# Mutating an antibody Fv against Csm2

The target is the type III-A CRISPR-associated protein Csm2 from Sutterellaceae.

Target sequence: MANNTTSYASSALPKISLESDSSELYADTAEEAARCCRSTKCNKQAQLRRFYDELVMWHEKVFNKQTAEEQEKCFRELLPFIQMMRAKAAYAQSRDLIDQNFRDLFNNLIREVKSPKTLHAAKLFFEAFLGFEKYFESLNKRN

Starting Fv, numbered sequentially along each chain: VH: EVQLVESGGGLIQPGGSLRLSCAASGLTLSNRVLHWVRQAPGKGLEWVSVLYINGTPYYADSVKGRFTISRNNSKNTLYLQMNSLRAEDTAIYYCAREALLSLRSWGQGTLVTVSS VL: DIQMTQSPSSVSASVGDRVTITCRASQGIGGFLAWYQQKPGKAPQLLIYAADSLHSGVPPRFSGSGSGTDFTLTITSLQPEDFASYYCQQTYESAPITFGGGTKVEIK

Modelled complex:
Amino acid sequence: MANNTTSYASSALPKISLESDSSELYADTAEEAARCCRSTKCNKQAQLRRFYDELVMWHEKVFNKQTAEEQEKCFRELLPFIQMMRAKAAYAQSRDLIDQNFRDLFNNLIREVKSPKTLHAAKLFFEAFLGFEKYFESLNKRN
Amino acid sequence: EVQLVESGGGLIQPGGSLRLSCAASGLTLSNRVLHWVRQAPGKGLEWVSVLYINGTPYYADSVKGRFTISRNNSKNTLYLQMNSLRAEDTAIYYCAREALLSLRSWGQGTLVTVSS
Amino acid sequence: DIQMTQSPSSVSASVGDRVTITCRASQGIGGFLAWYQQKPGKAPQLLIYAADSLHSGVPPRFSGSGSGTDFTLTITSLQPEDFASYYCQQTYESAPITFGGGTKVEIK
């Protein structure tokens, strides 16, 4: 069986930079990332959403603090657990729930989380990515 | 207003080389998926090449090994280097930006004629 | 590669006519199809993406339908500015992308 890809290879996957926080990050870059992660066998919406929901949980723990100083301190305490999501992606791949493209995308995204600001950008990027992925999945399922 | 303007076309003999340019205004070409599409006189549209956001190129089989797509972000310009030109490369060459599964912004094209 | 077969290759029509153009893919492509209009001497312009979504500024007399392998572009009341060539394009695979052979809509 073909790998059910759209001709994209992992080398076509866009590289994420969260420091710029440009509008293109949440549009063109998120769309291209979603195109690279199209699959009929893995990368199902429910599985990808579990990663998003965990990222949102960490985001909320940090941003529920009232001051930037408290947010920074909370972020530094939580950073090891945020980075552990990369190990969860490796496990999900070993179970054929995600492919190499999504694992590489997610690892790149999480490695770019270095502050409360980049944590917020990562959440917004993943939200945009899921929006495009859901849109493409809906087109793929049409008869 | 978004504009893509191609240039660099002309008359060339078989085996020659040309470099096409696509200058953009109203749109930054960095972090965009960019295509070259050509149209032989009186014929339909034929895809030539794509440049992905990360700089990875792909080519139609008919031009692979002879054409090179590239981008200069500081000049906001997309390029197509065309080597070892053949008569069947005669066409109007368009640059285009892809978004939402479609080619949304097109240049007006530049004519390349390969004739002895 | 996914081949796109477009018909008819040309049609002669009058202002006010209903025109239907079809496009068939060599394999299932879901809703991954776009339509373009090209006026003489001009670059193509997007009309429809995702099989049935009108691009911004496209008049509502244009519509797209279909999924899987069979797709249709319909112009419900042809206007003078609609005399042009029309191309479908599959967007299921991005390299190569492939176009239909085109349909020329001519004034009768």

Every structure and binding outcome described here is computed rather than measured.

## Round 1

Mutating heavy-chain asparagine 54 to serine, glutamate 98 to asparagine and leucine 101 to tyrosine is predicted to be strongly affinity-reducing. Heavy-chain Asn54 hydrogen-bonds to the target backbone at Ser11 and Leu13, whereas the shorter serine bonds only to Ala12. Heavy-chain Asn98 lacks glutamate's charge and gives up the salt bridge with target Arg35. These losses probably outweigh the new contacts of heavy-chain Tyr101 with target Arg35 and Arg38.

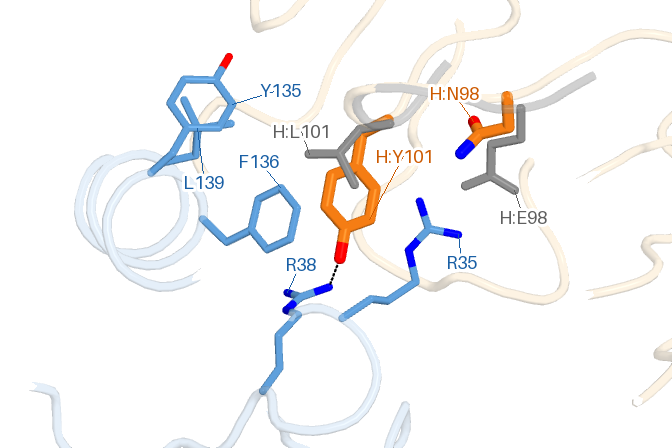
Heavy-chain leucine 101 to tyrosine and glutamate 98 to asparagine (old side chains gray, new orange), with target Arg35, Arg38 and Phe136 in blue. Here and below, any dashes link polar atoms that lie close in one sampled model; the text counts only contacts that most of the models share.

## Round 2

With heavy-chain isoleucine 53 to valine and light-chain tyrosine 92 to serine, predicted affinity worsens sharply. In the current lead, heavy-chain Ile53 rests against target Pro14, Asp28 and Glu32, and the backbone of light-chain Tyr92 bonds to target Arg38. The variant cannot be placed reliably, so the cause is unresolved.

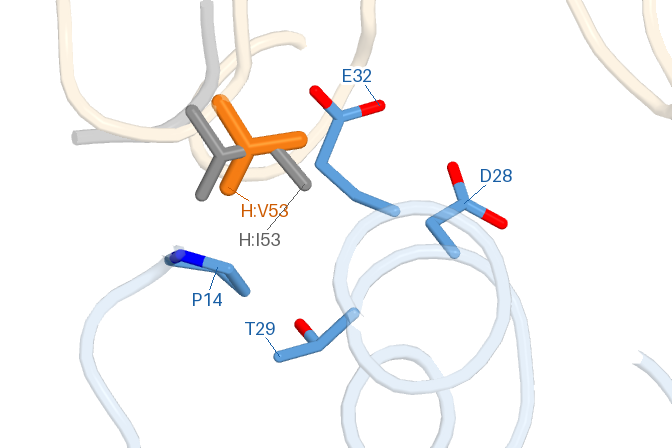
Heavy-chain isoleucine 53 to valine, near target Pro14, Asp28 and Glu32.

## Round 3

Following heavy-chain isoleucine 53 to alanine, with light-chain glycine 31 to lysine and phenylalanine 32 to tyrosine, modelled binding is reduced. The small alanine only grazes target Pro14 and Glu32, a plausible cost. Light-chain Lys31 keeps the backbone bond to target Leu139 and adds packing there, while light-chain Tyr32 gains a hydrogen bond to target Asn140 but leaves Phe136. The light-chain hydrogen bond and salt bridge to target Arg142 also disappear.

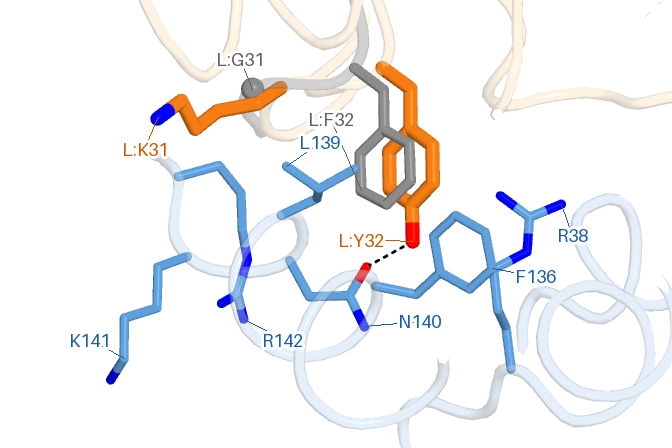
Light-chain phenylalanine 32 to tyrosine and glycine 31 to lysine, near target Phe136, Leu139 and Asn140.

## Round 4

The variant carrying heavy-chain tyrosine 52 to glycine, with light-chain aspartate 52 to lysine and glutamate 93 to aspartate, is expected to bind far less avidly than the current lead. Glycine removes a ring that lies against target Ala12 and Glu32, and lysine reverses a charge paired with target Arg142. Light-chain Glu93 only brushes target Thr6. Either of the first two mutations could be responsible, but no dependable model of the complex emerges.

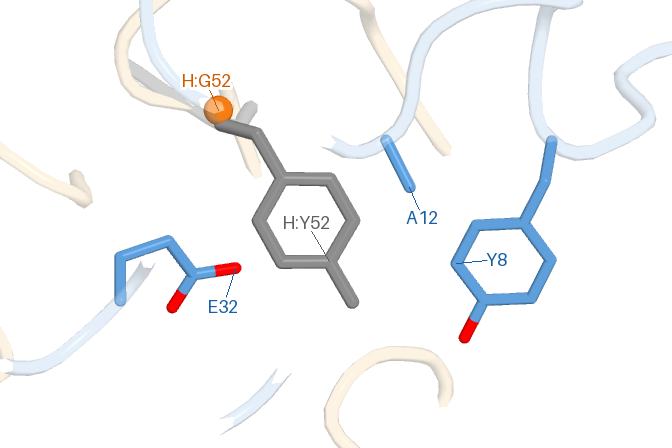
Heavy-chain tyrosine 52 to glycine, near target Tyr8, Ala12 and Glu32.

## Round 5

Heavy-chain arginine 32 to tyrosine and tyrosine 52 to phenylalanine, with light-chain aspartate 52 to tyrosine, are together predicted to be strongly affinity-reducing. The binding geometry is uncertain. Phenylalanine retains the ring, but neutral tyrosines cannot replace the salt bridges from heavy-chain Arg32 to target Glu24 and Asp28, or from light-chain Asp52 to target Arg142, which may explain the decline.

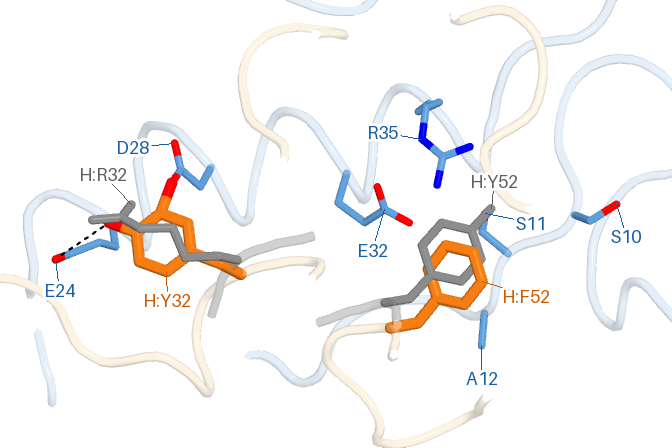
Heavy-chain tyrosine 52 to phenylalanine and arginine 32 to tyrosine, near target Ala12, Glu24, Asp28 and Glu32.

## Round 6

With heavy-chain isoleucine 53 to tyrosine and arginine 97 to asparagine, computed affinity falls steeply. Asparagine removes another positive partner of target Asp28, and tyrosine may be too bulky beside target Pro14 and Glu32. Without a trustworthy placement, both explanations remain conjecture.

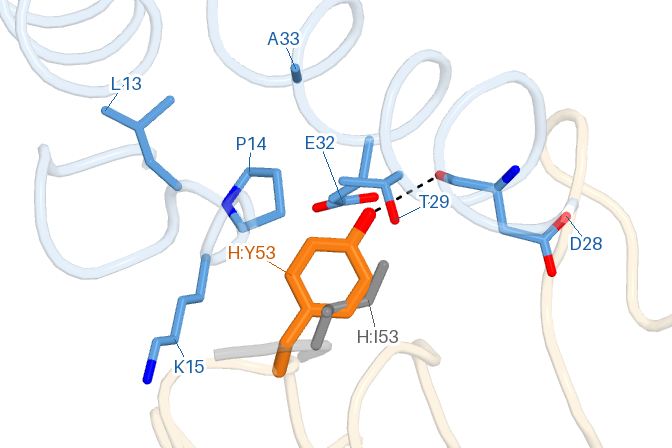
Heavy-chain isoleucine 53 to tyrosine, near target Pro14, Asp28 and Glu32.

## Round 7

Following heavy-chain arginine 32 to lysine and light-chain alanine 95 to proline, predicted binding is enhanced, and this variant becomes the current lead. Lysine preserves the salt bridges to target Glu24 and Asp28, though it no longer packs against Glu24. Light-chain position 95 makes no persistent target contact before or after. Proline might stiffen CDR-L3, but the contacts do not explain the gain.

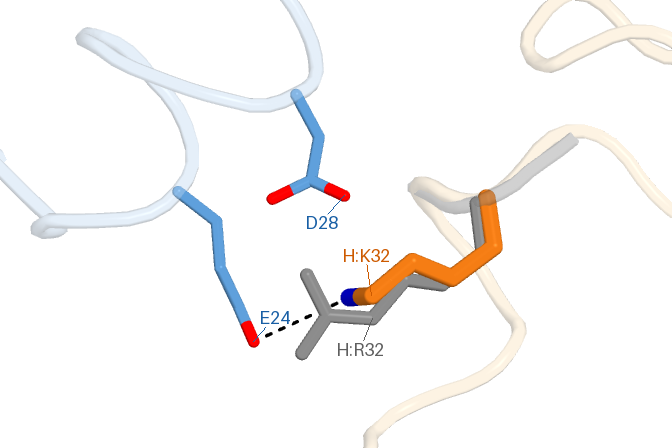
Heavy-chain arginine 32 to lysine, beside target Glu24 and Asp28.

## Round 8

The variant with light-chain glycine 31 to lysine and serine 94 to tyrosine is expected to bind about as well as the current lead, and is not retained. Light-chain Lys31 again adds packing against target Leu139, while light-chain Tyr94, like the serine, only skims target Arg35. Lost light-chain contacts with target Phe136 and Arg142 may offset the added packing.

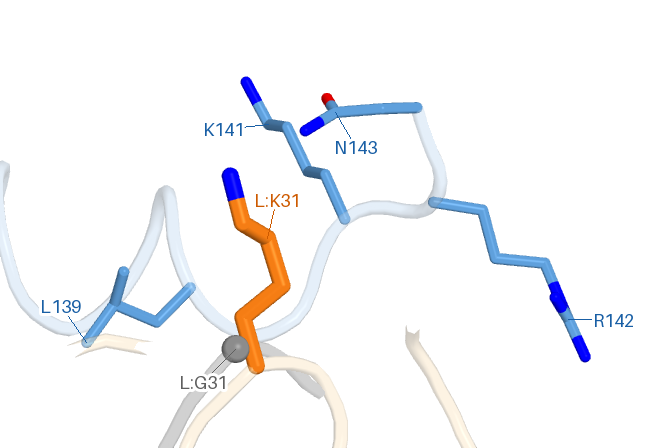
Light-chain glycine 31 to lysine, near target Leu139 and Arg142.

## Round 9

Heavy-chain asparagine 31 to histidine, with light-chain alanine 50 to valine and tyrosine 92 to glutamine, is predicted to be affinity-reducing. Histidine still touches target Glu24 but loses asparagine's hydrogen bond to it. Light-chain Val50 gains contact with target Tyr135 and drops the backbone bond to Arg142, while heavy-chain Leu100 leaves target Phe132. Extra hydrogen bonding from light-chain Gln92 to target Arg38 apparently does not compensate.

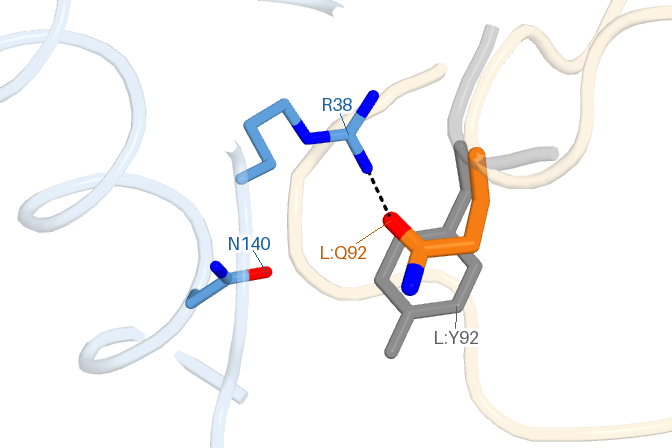
Light-chain tyrosine 92 to glutamine, near target Arg38 and Asn140.

## Round 10

With heavy-chain alanine 99 to glutamine and serine 102 to glutamine, plus light-chain glycine 31 to asparagine, predicted affinity improves, and all three enter the current lead. In CDR-H3, position 99 still only grazes target Glu31 and position 102 still has no stable contact. Light-chain Asn31 keeps the backbone bond to target Leu139 and adds packing there, although light-chain Phe32 leaves target Phe136 and light-chain Ala50 leaves target Leu139 and Arg142. Lysine packs similarly in round 8 without net benefit, so this contact alone is an insufficient explanation.

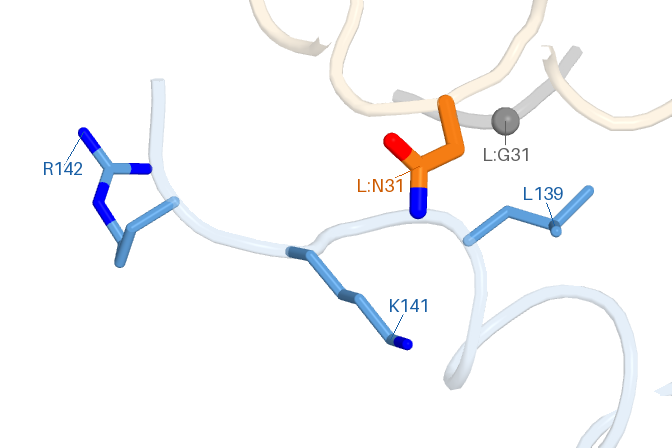
Light-chain glycine 31 to asparagine, near target Leu139, Lys141 and Arg142.

## Round 11

Following heavy-chain serine 30 to glutamate and light-chain aspartate 52 to serine, modelled binding is essentially unaltered, and the current lead stands. Neither original residue has a lasting target contact in this lead, and the new glutamate only brushes target Glu24. Some heavy-chain packing against target Glu24 and Ala9 lapses at little apparent cost.

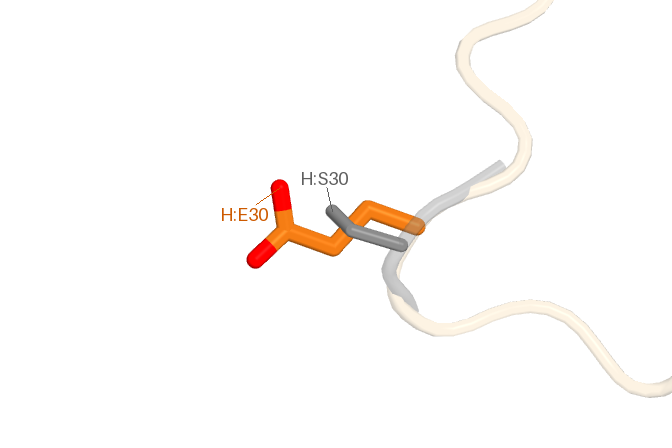
Heavy-chain serine 30 to glutamate, with no target residue close enough to be drawn.

## Round 12

The variant with heavy-chain asparagine 54 to valine and light-chain phenylalanine 32 to valine is expected to bind much less avidly than the current lead. Heavy-chain Val54 touches target Ala12 and Leu13, but its nonpolar side chain cannot hydrogen-bond to the backbone as asparagine does. Heavy-chain Tyr58 also loses target Ala9 and Ser11. Light-chain Val32 retains target Leu139 but not Arg38 or Asn140, so both mutations probably contribute.

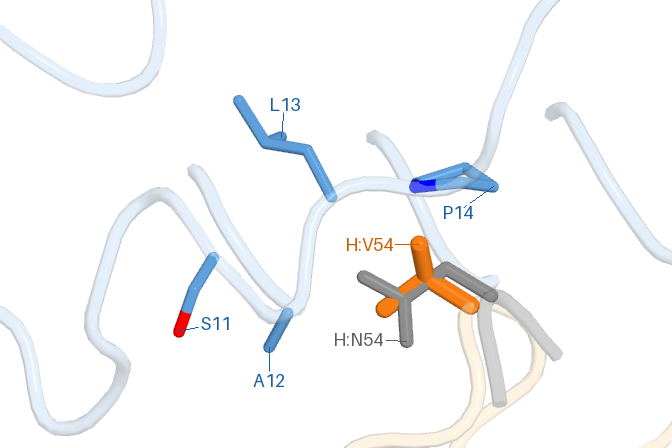
Heavy-chain asparagine 54 to valine, beside target Ser11, Ala12 and Leu13.

## Round 13

Heavy-chain asparagine 54 to tryptophan, with light-chain phenylalanine 32 to glutamate and tyrosine 92 to glycine, is predicted to be strongly affinity-reducing. No reliable arrangement is found. Tryptophan probably cannot reproduce asparagine's bonds to the target backbone, glutamate replaces a ring beside hydrophobic target Leu139, and glycine may loosen the loop that bonds to target Arg38.

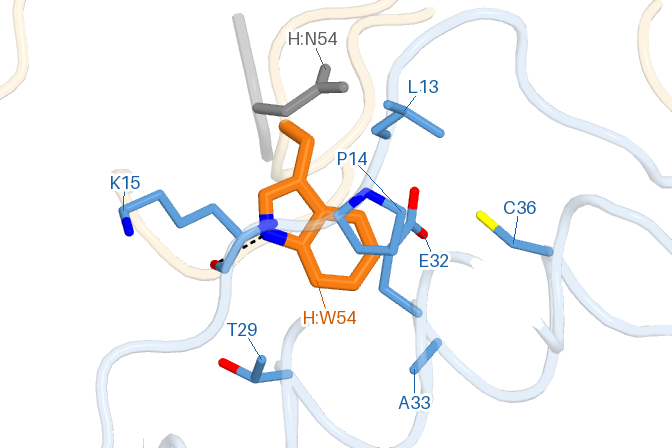
Heavy-chain asparagine 54 to tryptophan, near target Leu13, Pro14 and Glu32.

## Round 14

With heavy-chain asparagine 31 to isoleucine and tyrosine 58 to leucine, plus light-chain tyrosine 92 to leucine, computed affinity worsens. Heavy-chain Ile31 forfeits the hydrogen bond to target Glu24, and heavy-chain Leu58 trades target Ala9 and Ser11 for packing against Tyr8. The salt bridge from heavy-chain Arg97 to target Asp28 also breaks. Light-chain Leu92 keeps the backbone bond to target Arg38, so the heavy-chain polar losses seem the likelier cause.

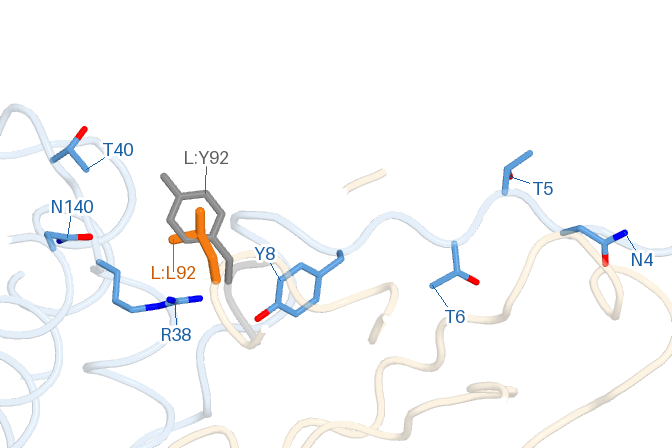
Light-chain tyrosine 92 to leucine, near target Tyr8, Arg38 and Asn140.

## Round 15

Following heavy-chain tyrosine 58 to lysine, with light-chain isoleucine 29 to tyrosine and phenylalanine 32 to tyrosine, predicted binding is about the same, and the current lead is kept. Both new tyrosines hydrogen-bond to target Asn140, with light-chain position 29 previously making no steady contact. These gains may balance the losses: heavy-chain Lys58 only skims target Ser11, and light-chain positions 32 and 92 release target Arg38.

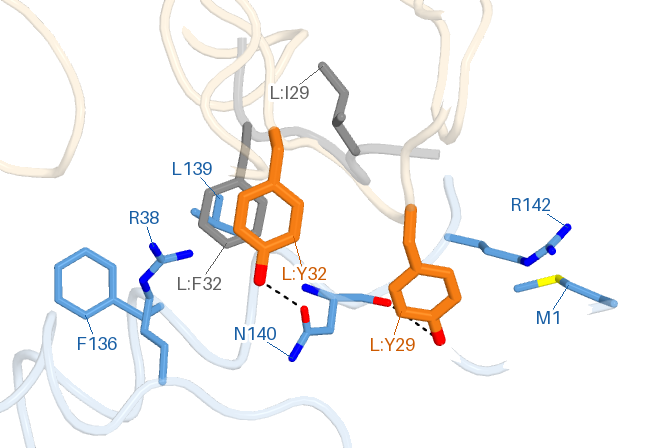
Light-chain phenylalanine 32 to tyrosine and isoleucine 29 to tyrosine, near target Arg38, Leu139 and Asn140.

## What the predictions favor

The best design is that of round 10, carrying heavy-chain Lys32, Gln99 and Gln102 with light-chain Asn31 and Pro95. It is predicted to bind better than the starting Fv, through an interface modelled with moderate confidence.

Final sequence: VH: EVQLVESGGGLIQPGGSLRLSCAASGLTLSNKVLHWVRQAPGKGLEWVSVLYINGTPYYADSVKGRFTISRNNSKNTLYLQMNSLRAEDTAIYYCAREQLLQLRSWGQGTLVTVSS VL: DIQMTQSPSSVSASVGDRVTITCRASQGIGNFLAWYQQKPGKAPQLLIYAADSLHSGVPPRFSGSGSGTDFTLTITSLQPEDFASYYCQQTYESPPITFGGGTKVEIK

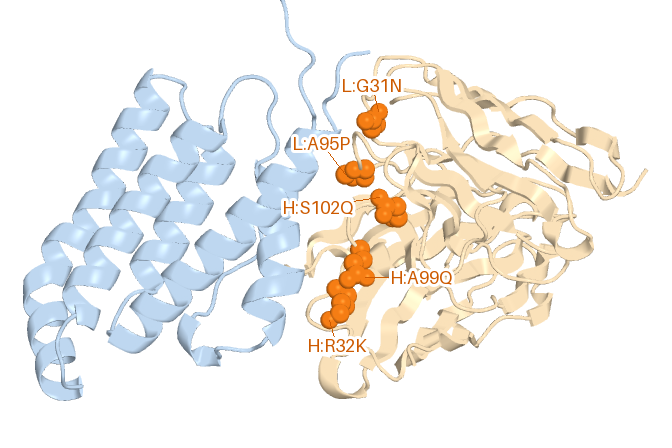
The final complex, with the target pale blue, the binder pale orange and side chains that differ from the start as orange spheres.

No mutation is tested alone, so individual preferences are inferences. The predictions favor positive charges at heavy-chain positions 32 and 97, facing target Glu24 and Asp28, and a hydrogen-bonding asparagine at heavy-chain position 31. Along the target's N-terminal loop, they favor heavy-chain Asn54 and Thr56 bonding to the backbone, with heavy-chain Tyr52 against target Ala12 and Ile53 against target Glu32.

Heavy-chain Leu100 and Leu101 supply hydrophobic cover for target Phe132, Tyr135 and Phe136. An aromatic ring at light-chain position 32 suits target Leu139 and Asn140, while light-chain positions 31 and 92 bond through their backbones to target Leu139 and Arg38. Light-chain contacts with target Arg142 appear dispensable.

The changes to avoid are neutralizing the charges facing target Asp28, removing the ring at light-chain position 32, and replacing heavy-chain Asn31, Ile53 or Asn54 or light-chain Tyr92, since every variant that does so is predicted to bind less well.